# Substitutions in a nanobody directed at chorismate mutase

The target is a bacterial chorismate mutase, an enzyme that converts chorismate to prephenate on the way to the aromatic amino acids. The site addressed here consists mainly of loops and a short helical segment. The binder is a 112-residue nanobody, numbered sequentially along its chain rather than by an antibody scheme.

Target sequence: MLVRGIRGATTAEANTREAILDATRELFAALIEANNIDHELVASVIFSTSPDLNAEFPAVAAREAGWTDVALMCGHEMGVPGSLQRCVRILIYVNTDLRLSELKHIYLRGAQVLRPDLVPGAASTPPSDAPPSTGAGSTSSTAT

Starting binder sequence: EVQLVESGGGLVQAGGSLRLSCVASGITISNNVMAWYRQPPGNERDWVATIMRSRKSYADSVKGRFTVSRDNAKNTLYLQMNSLEPEDTATYYCWDNNNNIWGQGTLVTVSS

Modelled complex:
């Protein structure tokens, strides 16, 4: 059994406690379901937000889901000009027998641009099986 | 007031082309993360393309057929759609990530 990293990203509707937690809960649940994650095998979870999201710790979503004895850490990502705003990322370190190509990385809402196969300079990696738009992609973002 | 207004939708035969426009007012979009989404009839809204700085990214279903671009002088985002297929039938929406603003949508119907 080896340690693997499983990652995902999404966007929050606004810099509010409720919007940050709603986006984080959705992404966290999607990561767990897609990879059949057993929290007993999790080494740690790292949460990051773009600097414009600071109304709440996204890790609260994991504690609400009962992950109170897993090491959790929150931080901001680098504020690179022109980068995706209102972005929440999750990195789960898990003990598993899964190969790298079997991991399901999840990108929701406005974070589709962050898919590993779309990053400049990425090697020709095996095709990603994680769908860029899942059934969880439905949001209240249709209001104008 | 800030708004995004899409136009250029319509009925087109399979294999045809359309160019969608999204005109922004009340904001400048030149440095924003901008995207196109589409909602097929009776389905969820799906990501199509994003422009972030100089990087353009596309959903697998449209790669090689669609091109996103922007014209800073006209404060306008474009989606050039070539080799259209019936599966491209949807309402297309413009999104400004920075301001979290959507346009009203423009309908594209691709007939076989």

All structures and binding effects described here are computed predictions, not experimental observations.

In the starting complex, binder residues V33, M52, R53, N97 and N98 line the target loop from P81 to R86. Binder W47, T50 and R55 meet the target's helical Q112 and V113, while binder Y37 and W95 contact target R109 and G110. Binder D60 forms a salt bridge with target R115, and binder N100 hydrogen bonds to target E13.

Each variant is built on and compared with the template, the best design up to that point, which is initially the starting sequence. Substitutions always refer to the binder.

## R53F and Y58A

Following R53F and Y58A, the target is predicted to be bound far more weakly than by the template. In CDR2, R53 donates a hydrogen bond to the backbone of target P81 and rests against G82, while Y58 only grazes target L118. The variant yields no reliable model of the complex. Phenylalanine cannot supply that hydrogen bond and alanine removes an aromatic ring, but the effects cannot be separated. The template is unchanged.

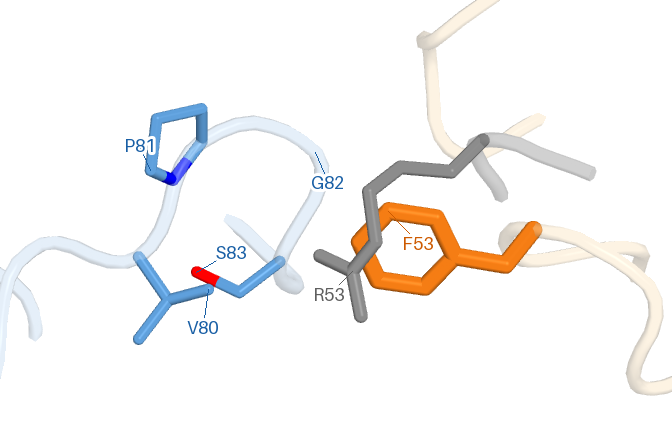
R53F beside target residues V80 to S83, with the old side chain in gray, the new one in orange and the target in blue. These views use one predicted model apiece and draw its polar contacts as dashes; the discussion ignores those that don't recur across predictions.

## R55I

The R55I variant is predicted to gain affinity. R55, in CDR2, hydrogen bonds to the backbone of target V113, whereas isoleucine makes only a glancing contact with that residue, and the binding pose shifts. The local contacts do not explain the gain. A compact nonpolar side chain may be easier to accommodate near V113 than a long, charged one. R55I is carried into the template.

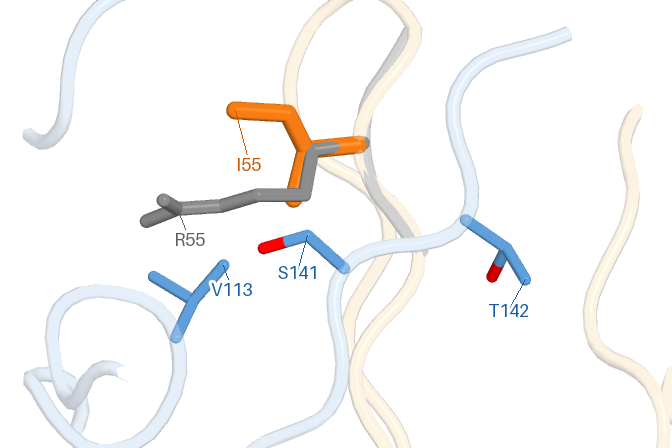
R55I with target V113, S141 and T142, the earlier binder superposed on the new pose.

## V33A

If V33A is made, the binder is expected to bind the target less well. V33, in CDR1, packs against target L84, while alanine only brushes L84 and G82. The branched valine probably covers the nonpolar leucine more fully than a single methyl group can. V33 is retained.

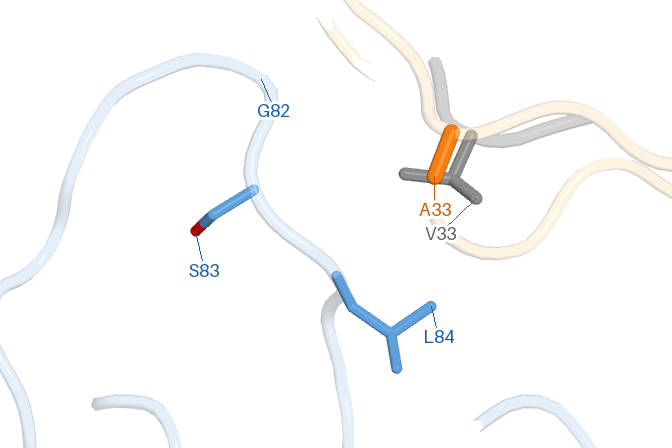
V33A next to target G82, S83 and L84.

## R53G and N97D

The predicted consequence of R53G with N97D is greatly weakened binding. In this template R53 lies against target G82. N97, in CDR3, packs against target L84 and Q85, hydrogen bonds to the Q85 backbone, and uses its own backbone to bond with R86. No dependable pose emerges for the variant. Glycine removes a side chain outright, and aspartate replaces an amide that can donate hydrogen bonds with a charged acceptor. Either could contribute, and neither is kept.

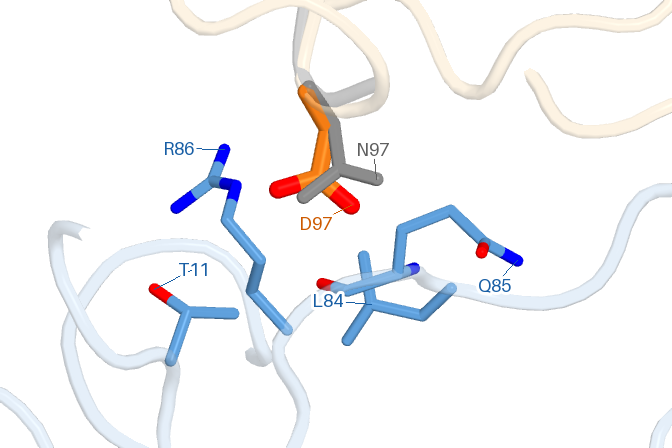
N97D with target T11, L84, Q85 and R86, the variant superposed on the template's pose.

## W95M

Following W95M, the target is expected to be bound much less tightly than by the template. W95, in CDR3, packs against target G110, and with methionine the binder has no well-defined placement. Because glycine leaves the target backbone exposed, a broad, flat indole can lie closely against it. A narrow, flexible methionine is also hydrophobic but probably cannot reproduce that surface. W95 is retained.

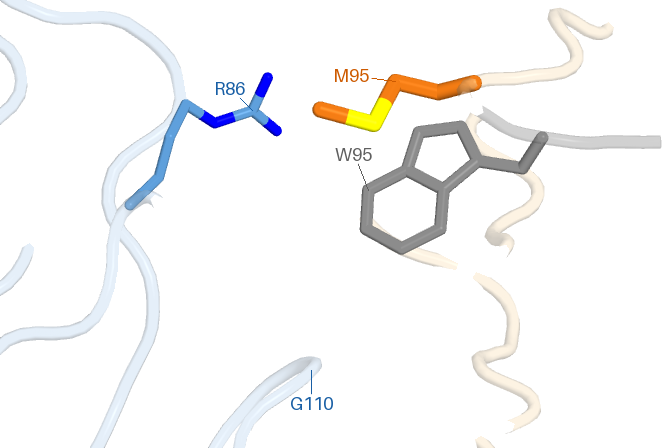
W95M near target R86 and G110.

## T50P and M52F

The T50P and M52F variant loses much of its predicted affinity. Both positions are in CDR2, where T50 contacts target V113 and M52 spans target S83, L84 and V113. The variant cannot be placed on the target with confidence. Proline may distort the binder's backbone, and a rigid phenyl ring may fit poorly where methionine can bend, but the individual contributions are unknown. The template stands.

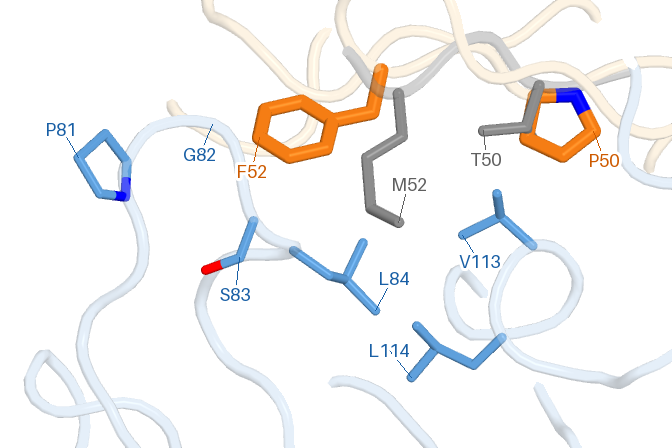
T50P and M52F with target P81 to L84, V113 and L114, the variant superposed on the template's pose.

## S57Y and Y58Q

If S57Y and Y58Q are made, the binder is predicted to bind the target better. At CDR2 position 57, serine contacts target V113, whereas tyrosine covers both V113 and L118. Position 58 remains peripheral, trading a faint contact with target T142 for one with L118. As the pose shifts, the binder's framework gains contacts: W47 meets target V113, D60 recovers its salt bridge with R115, and K63 meets A122. The wider coverage of nonpolar target residues by Y57 is a plausible explanation, although a contribution from Q58 cannot be excluded. Both substitutions enter the template.

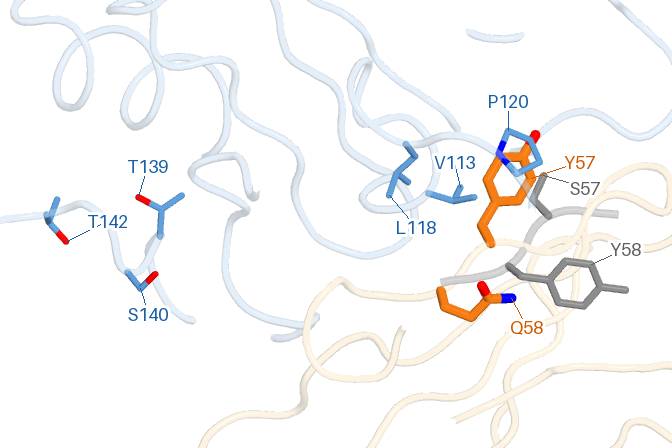
S57Y and Y58Q among target residues including V113, L118, P120 and T142.

## M52S and Y57F

The computed consequence of M52S with Y57F is a large loss of binding. In the template, M52 packs against target S83, L84 and V113, and Y57 against V113 and L118. The variant has no trustworthy pose. Serine gives up most of the nonpolar reach of methionine, and phenylalanine lacks the tyrosine hydroxyl. This pair alone does not show which matters more, and neither is adopted.

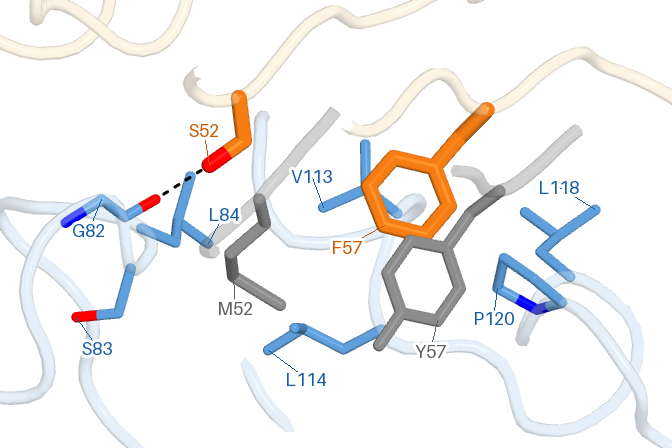
M52S and Y57F with target residues including S83, L84, V113 and L118.

## Y57H

Following Y57H, the target is predicted to be bound less well than by the template. Histidine still packs against target V113 and adds a hydrogen bond to its backbone, but no longer covers L118. The pose shifts, separating binder W47 from V113 and binder K63 from target A122 and A123. The new hydrogen bond apparently does not compensate for these losses. Y57 is retained.

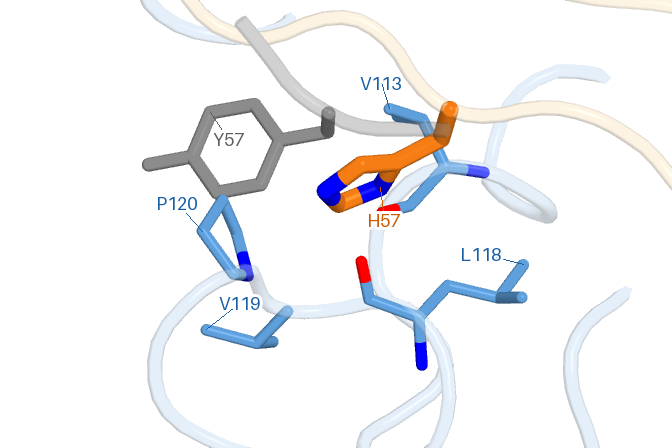
Y57H beside target V113, L118, V119 and P120.

## R53G

The R53G variant is expected to lose affinity. R53 here packs against target V80 and G82 and hydrogen bonds to the P81 backbone, whereas glycine makes no persistent contact. In the shifted pose, binder M52 also leaves target L84, and binder K63 leaves A122 and A123. The long arginine side chain probably helps anchor CDR2 to this loop. The milder result than for R53G with N97D suggests that N97D added to the earlier loss, although the templates differ. R53 is retained.

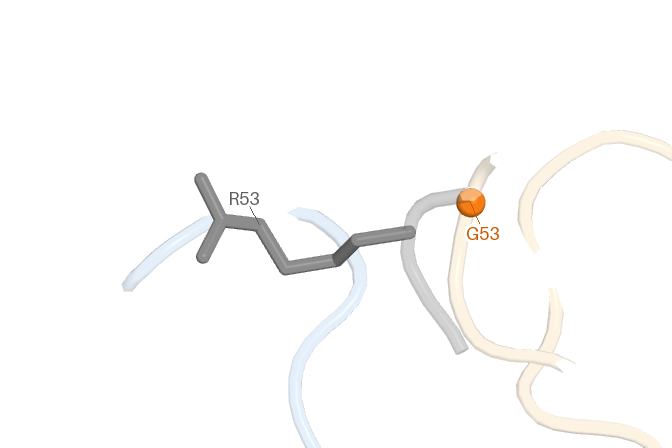
R53G with the earlier binder superposed on the new pose and no target residue near enough to be drawn.

## Y57F

If Y57F is made alone, the binder is predicted to bind the target far worse. Phenylalanine packs against target V113 and L118 just as tyrosine does, yet the pose shifts, and binder M52 and K63 lose target L84 and A122, respectively. The contacts at position 57 do not account for so large an effect. Since histidine is less damaging, a polar group on the ring may help set the orientation, though no hydrogen bond from the tyrosine hydroxyl is identified. Y57F could also suffice to explain the loss seen with M52S. The template keeps Y57.

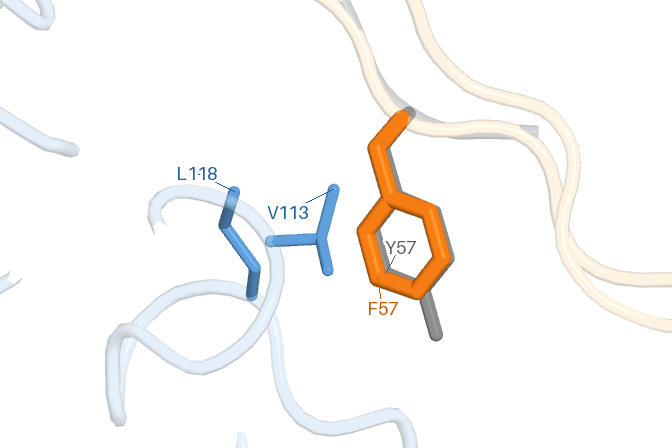
Y57F with target V113 and L118, the earlier binder superposed on the new pose.

## N97Q

The modelled consequence of N97Q is sharply weakened binding. Glutamine preserves the packing against target L84 and Q85 and the hydrogen bonds to Q85 and R86, so the local contacts offer no explanation. The pose does shift, and binder K63 loses target A122 and A123. Possibly the longer side chain can maintain its interactions only by displacing the binder. N97 is retained.

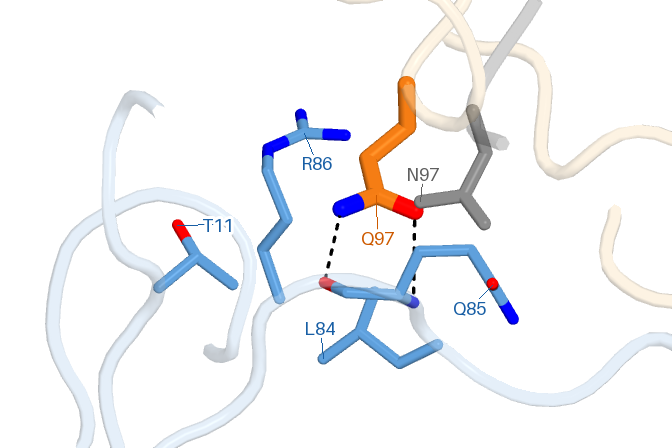
N97Q beside target T11, L84, Q85 and R86.

## V33K and W95Y

Following V33K and W95Y, the target is predicted to be bound much more poorly than by the template. V33 packs against target L84 and W95 against target G110, and the variant produces no credible complex. Lysine brings a charge to a nonpolar contact, while tyrosine offers a smaller face than tryptophan. Both are plausible liabilities, but neither is isolated here. The template is unchanged.

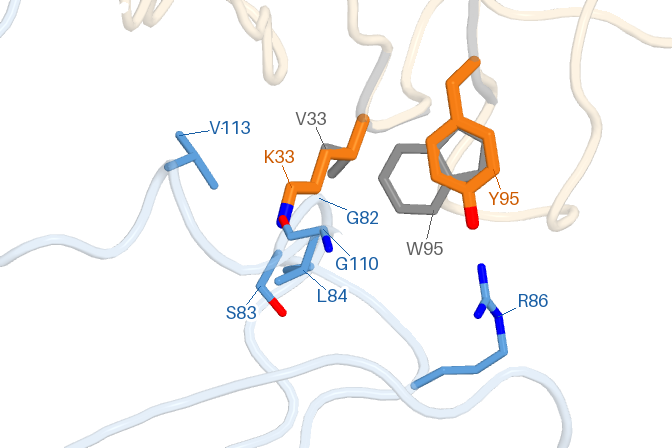
V33K and W95Y with target residues including L84, R86 and G110, the variant superposed on the template's pose.

## V33A and I55L

The V33A and I55L variant is computed to lose affinity. In this pose alanine still contacts target L84, and leucine packs against target P120 as the template's isoleucine does. The binder shifts, and its K63 loses target A122 and A123. V33A was unfavorable alone on an earlier template and may account for the result, which leaves the effect of I55L uncertain. Neither is carried forward.

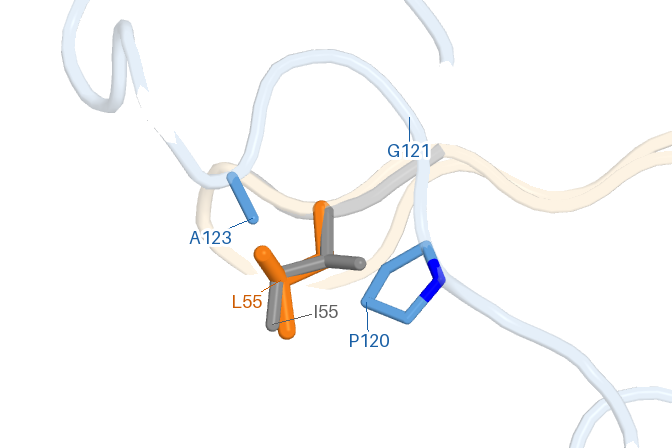
I55L with target P120, G121 and A123, the earlier binder superposed on the new pose.

## K56W

If K56W is made, the binder is expected to bind the target better. K56, in CDR2, only skims target P120 and G121. Tryptophan packs against G121 and hydrogen bonds to the A122 backbone, and the main chains of W56 and G121 also form a hydrogen bond. In the shifted pose, binder Y57 reaches target V119, binder R53 bonds to the G82 backbone, and framework R19 meets target P127. The indole probably suits this stretch by offering both a flat face for glycine and an NH donor for exposed backbone. Binder K63 loses A122 and A123 here too, so those contacts appear dispensable. K56W joins the template.

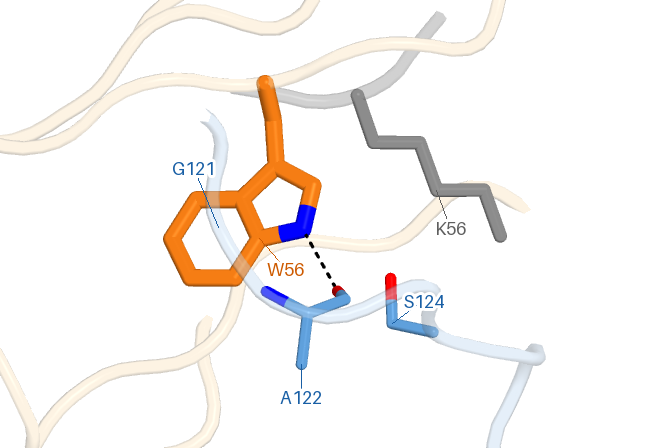
K56W beside target G121, A122 and S124.

## Y57S

The predicted consequence of Y57S is greatly weakened binding. Y57 now packs against target V113, L118, V119 and P120, of which serine keeps only L118. The pose shifts, binder R53 loses its hydrogen bonds to target P81 and G82, and binder R19 leaves P127. A new main-chain hydrogen bond from binder S54 to target A123 and a contact between binder Y78 and target P126 do not offset this. A hydroxyl without the ring seems insufficient to cover this nonpolar patch. Y57 is retained.

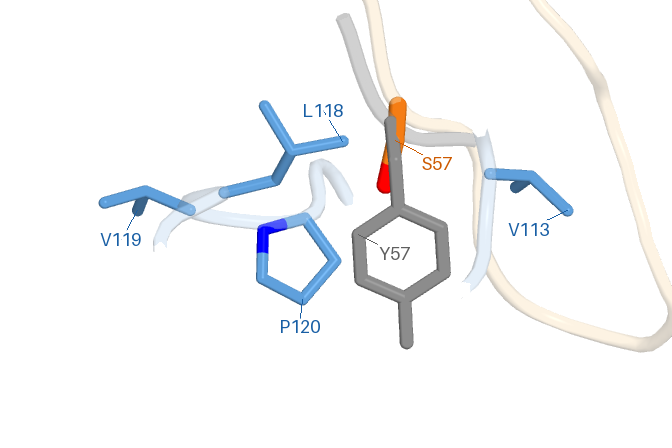
Y57S with target V113, L118, V119 and P120.

## R53Y and N100F

Following R53Y and N100F, the target is expected to be bound far less well than by the template. R53 hydrogen bonds to the backbone of target P81 and G82. N100, in CDR3, hydrogen bonds to both the side chain and backbone of target E13 and packs against R86. The variant's placement is unresolved. Bulky rings probably cannot reproduce these polar interactions, but the loss cannot be assigned to either substitution. Neither is kept.

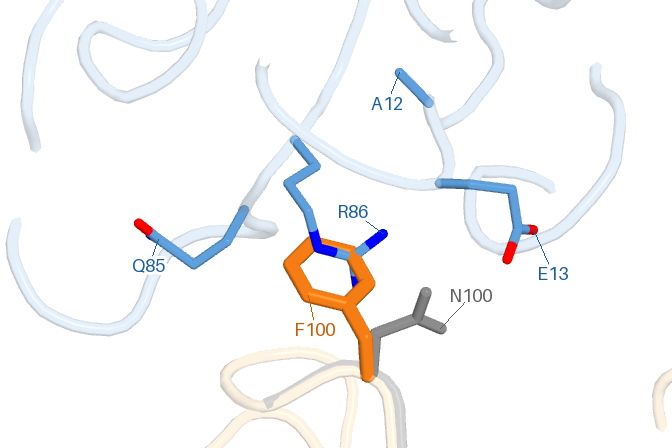
N100F with target A12, E13, Q85 and R86, the variant superposed on the template's pose.

## R53S and N97L

The R53S and N97L variant is predicted to lose affinity by a wide margin. Both original residues grip the same target loop, R53 at P81 and G82 and N97 at L84 to R86, and no convincing pose is found without them. Serine is probably too short to replace arginine, and leucine resembles asparagine in shape but has no side-chain hydrogen-bonding group. Their separate effects are unknown, and the template stands.

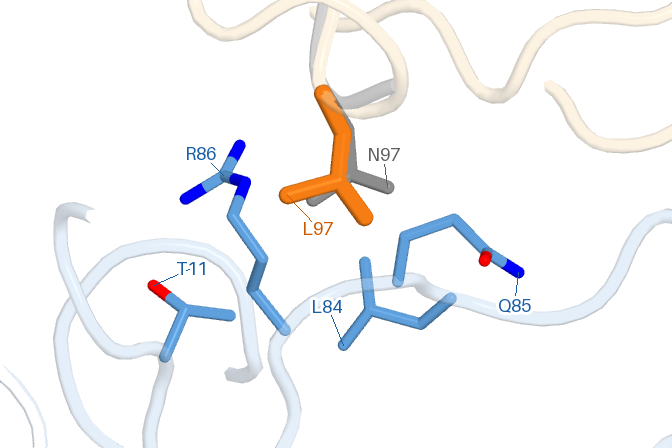
N97L with target T11, L84, Q85 and R86, the variant superposed on the template's pose.

## The resulting design

The best design carries R55I, K56W, S57Y and Y58Q, all in CDR2. It is predicted to bind far better than the starting nanobody, and its interface is modelled with confidence. The modelled site now extends along the target's C-terminal segment, where binder V68 hydrogen bonds to S124, binder R19 and Y78 pack against P127, and binder K74 forms a salt bridge with D129.

Final binder sequence: EVQLVESGGGLVQAGGSLRLSCVASGITISNNVMAWYRQPPGNERDWVATIMRSIWYQADSVKGRFTVSRDNAKNTLYLQMNSLEPEDTATYYCWDNNNNIWGQGTLVTVSS

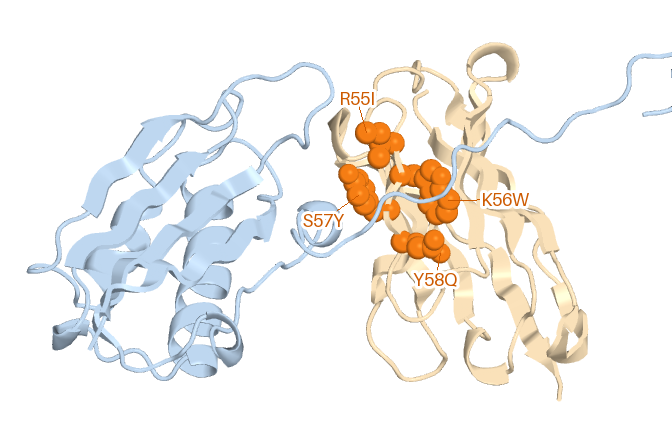
The whole final complex, with the target in pale blue, the binder in pale orange and side chains that differ from the start as orange spheres.

## What the target favors in a binder

The predictions favor a CDR2 that covers the target's nonpolar surface at V113 and from L118 to G121. This means a compact aliphatic residue such as isoleucine at binder position 55, tryptophan at 56 and tyrosine specifically at 57, where histidine, phenylalanine and serine all fare worse. Position 58 is peripheral and accommodates glutamine.

Along the target loop from P81 to R86, the models favor side chains that reach the backbone at a suitable distance, namely arginine at binder position 53 and asparagine at 97. They also favor valine at 33 against target L84 and tryptophan at 95 against target G110. Binder T50, M52 and N100 are reasonable to preserve, though they are varied only in pairs.

The changes to avoid, on these predictions, are shrinking the packing residues at 33, 57 and 95, removing the R53 side chain, and lengthening N97. Even conservative substitutions such as Y57F and N97Q can keep their local contacts while shifting the pose and greatly lowering the predicted affinity.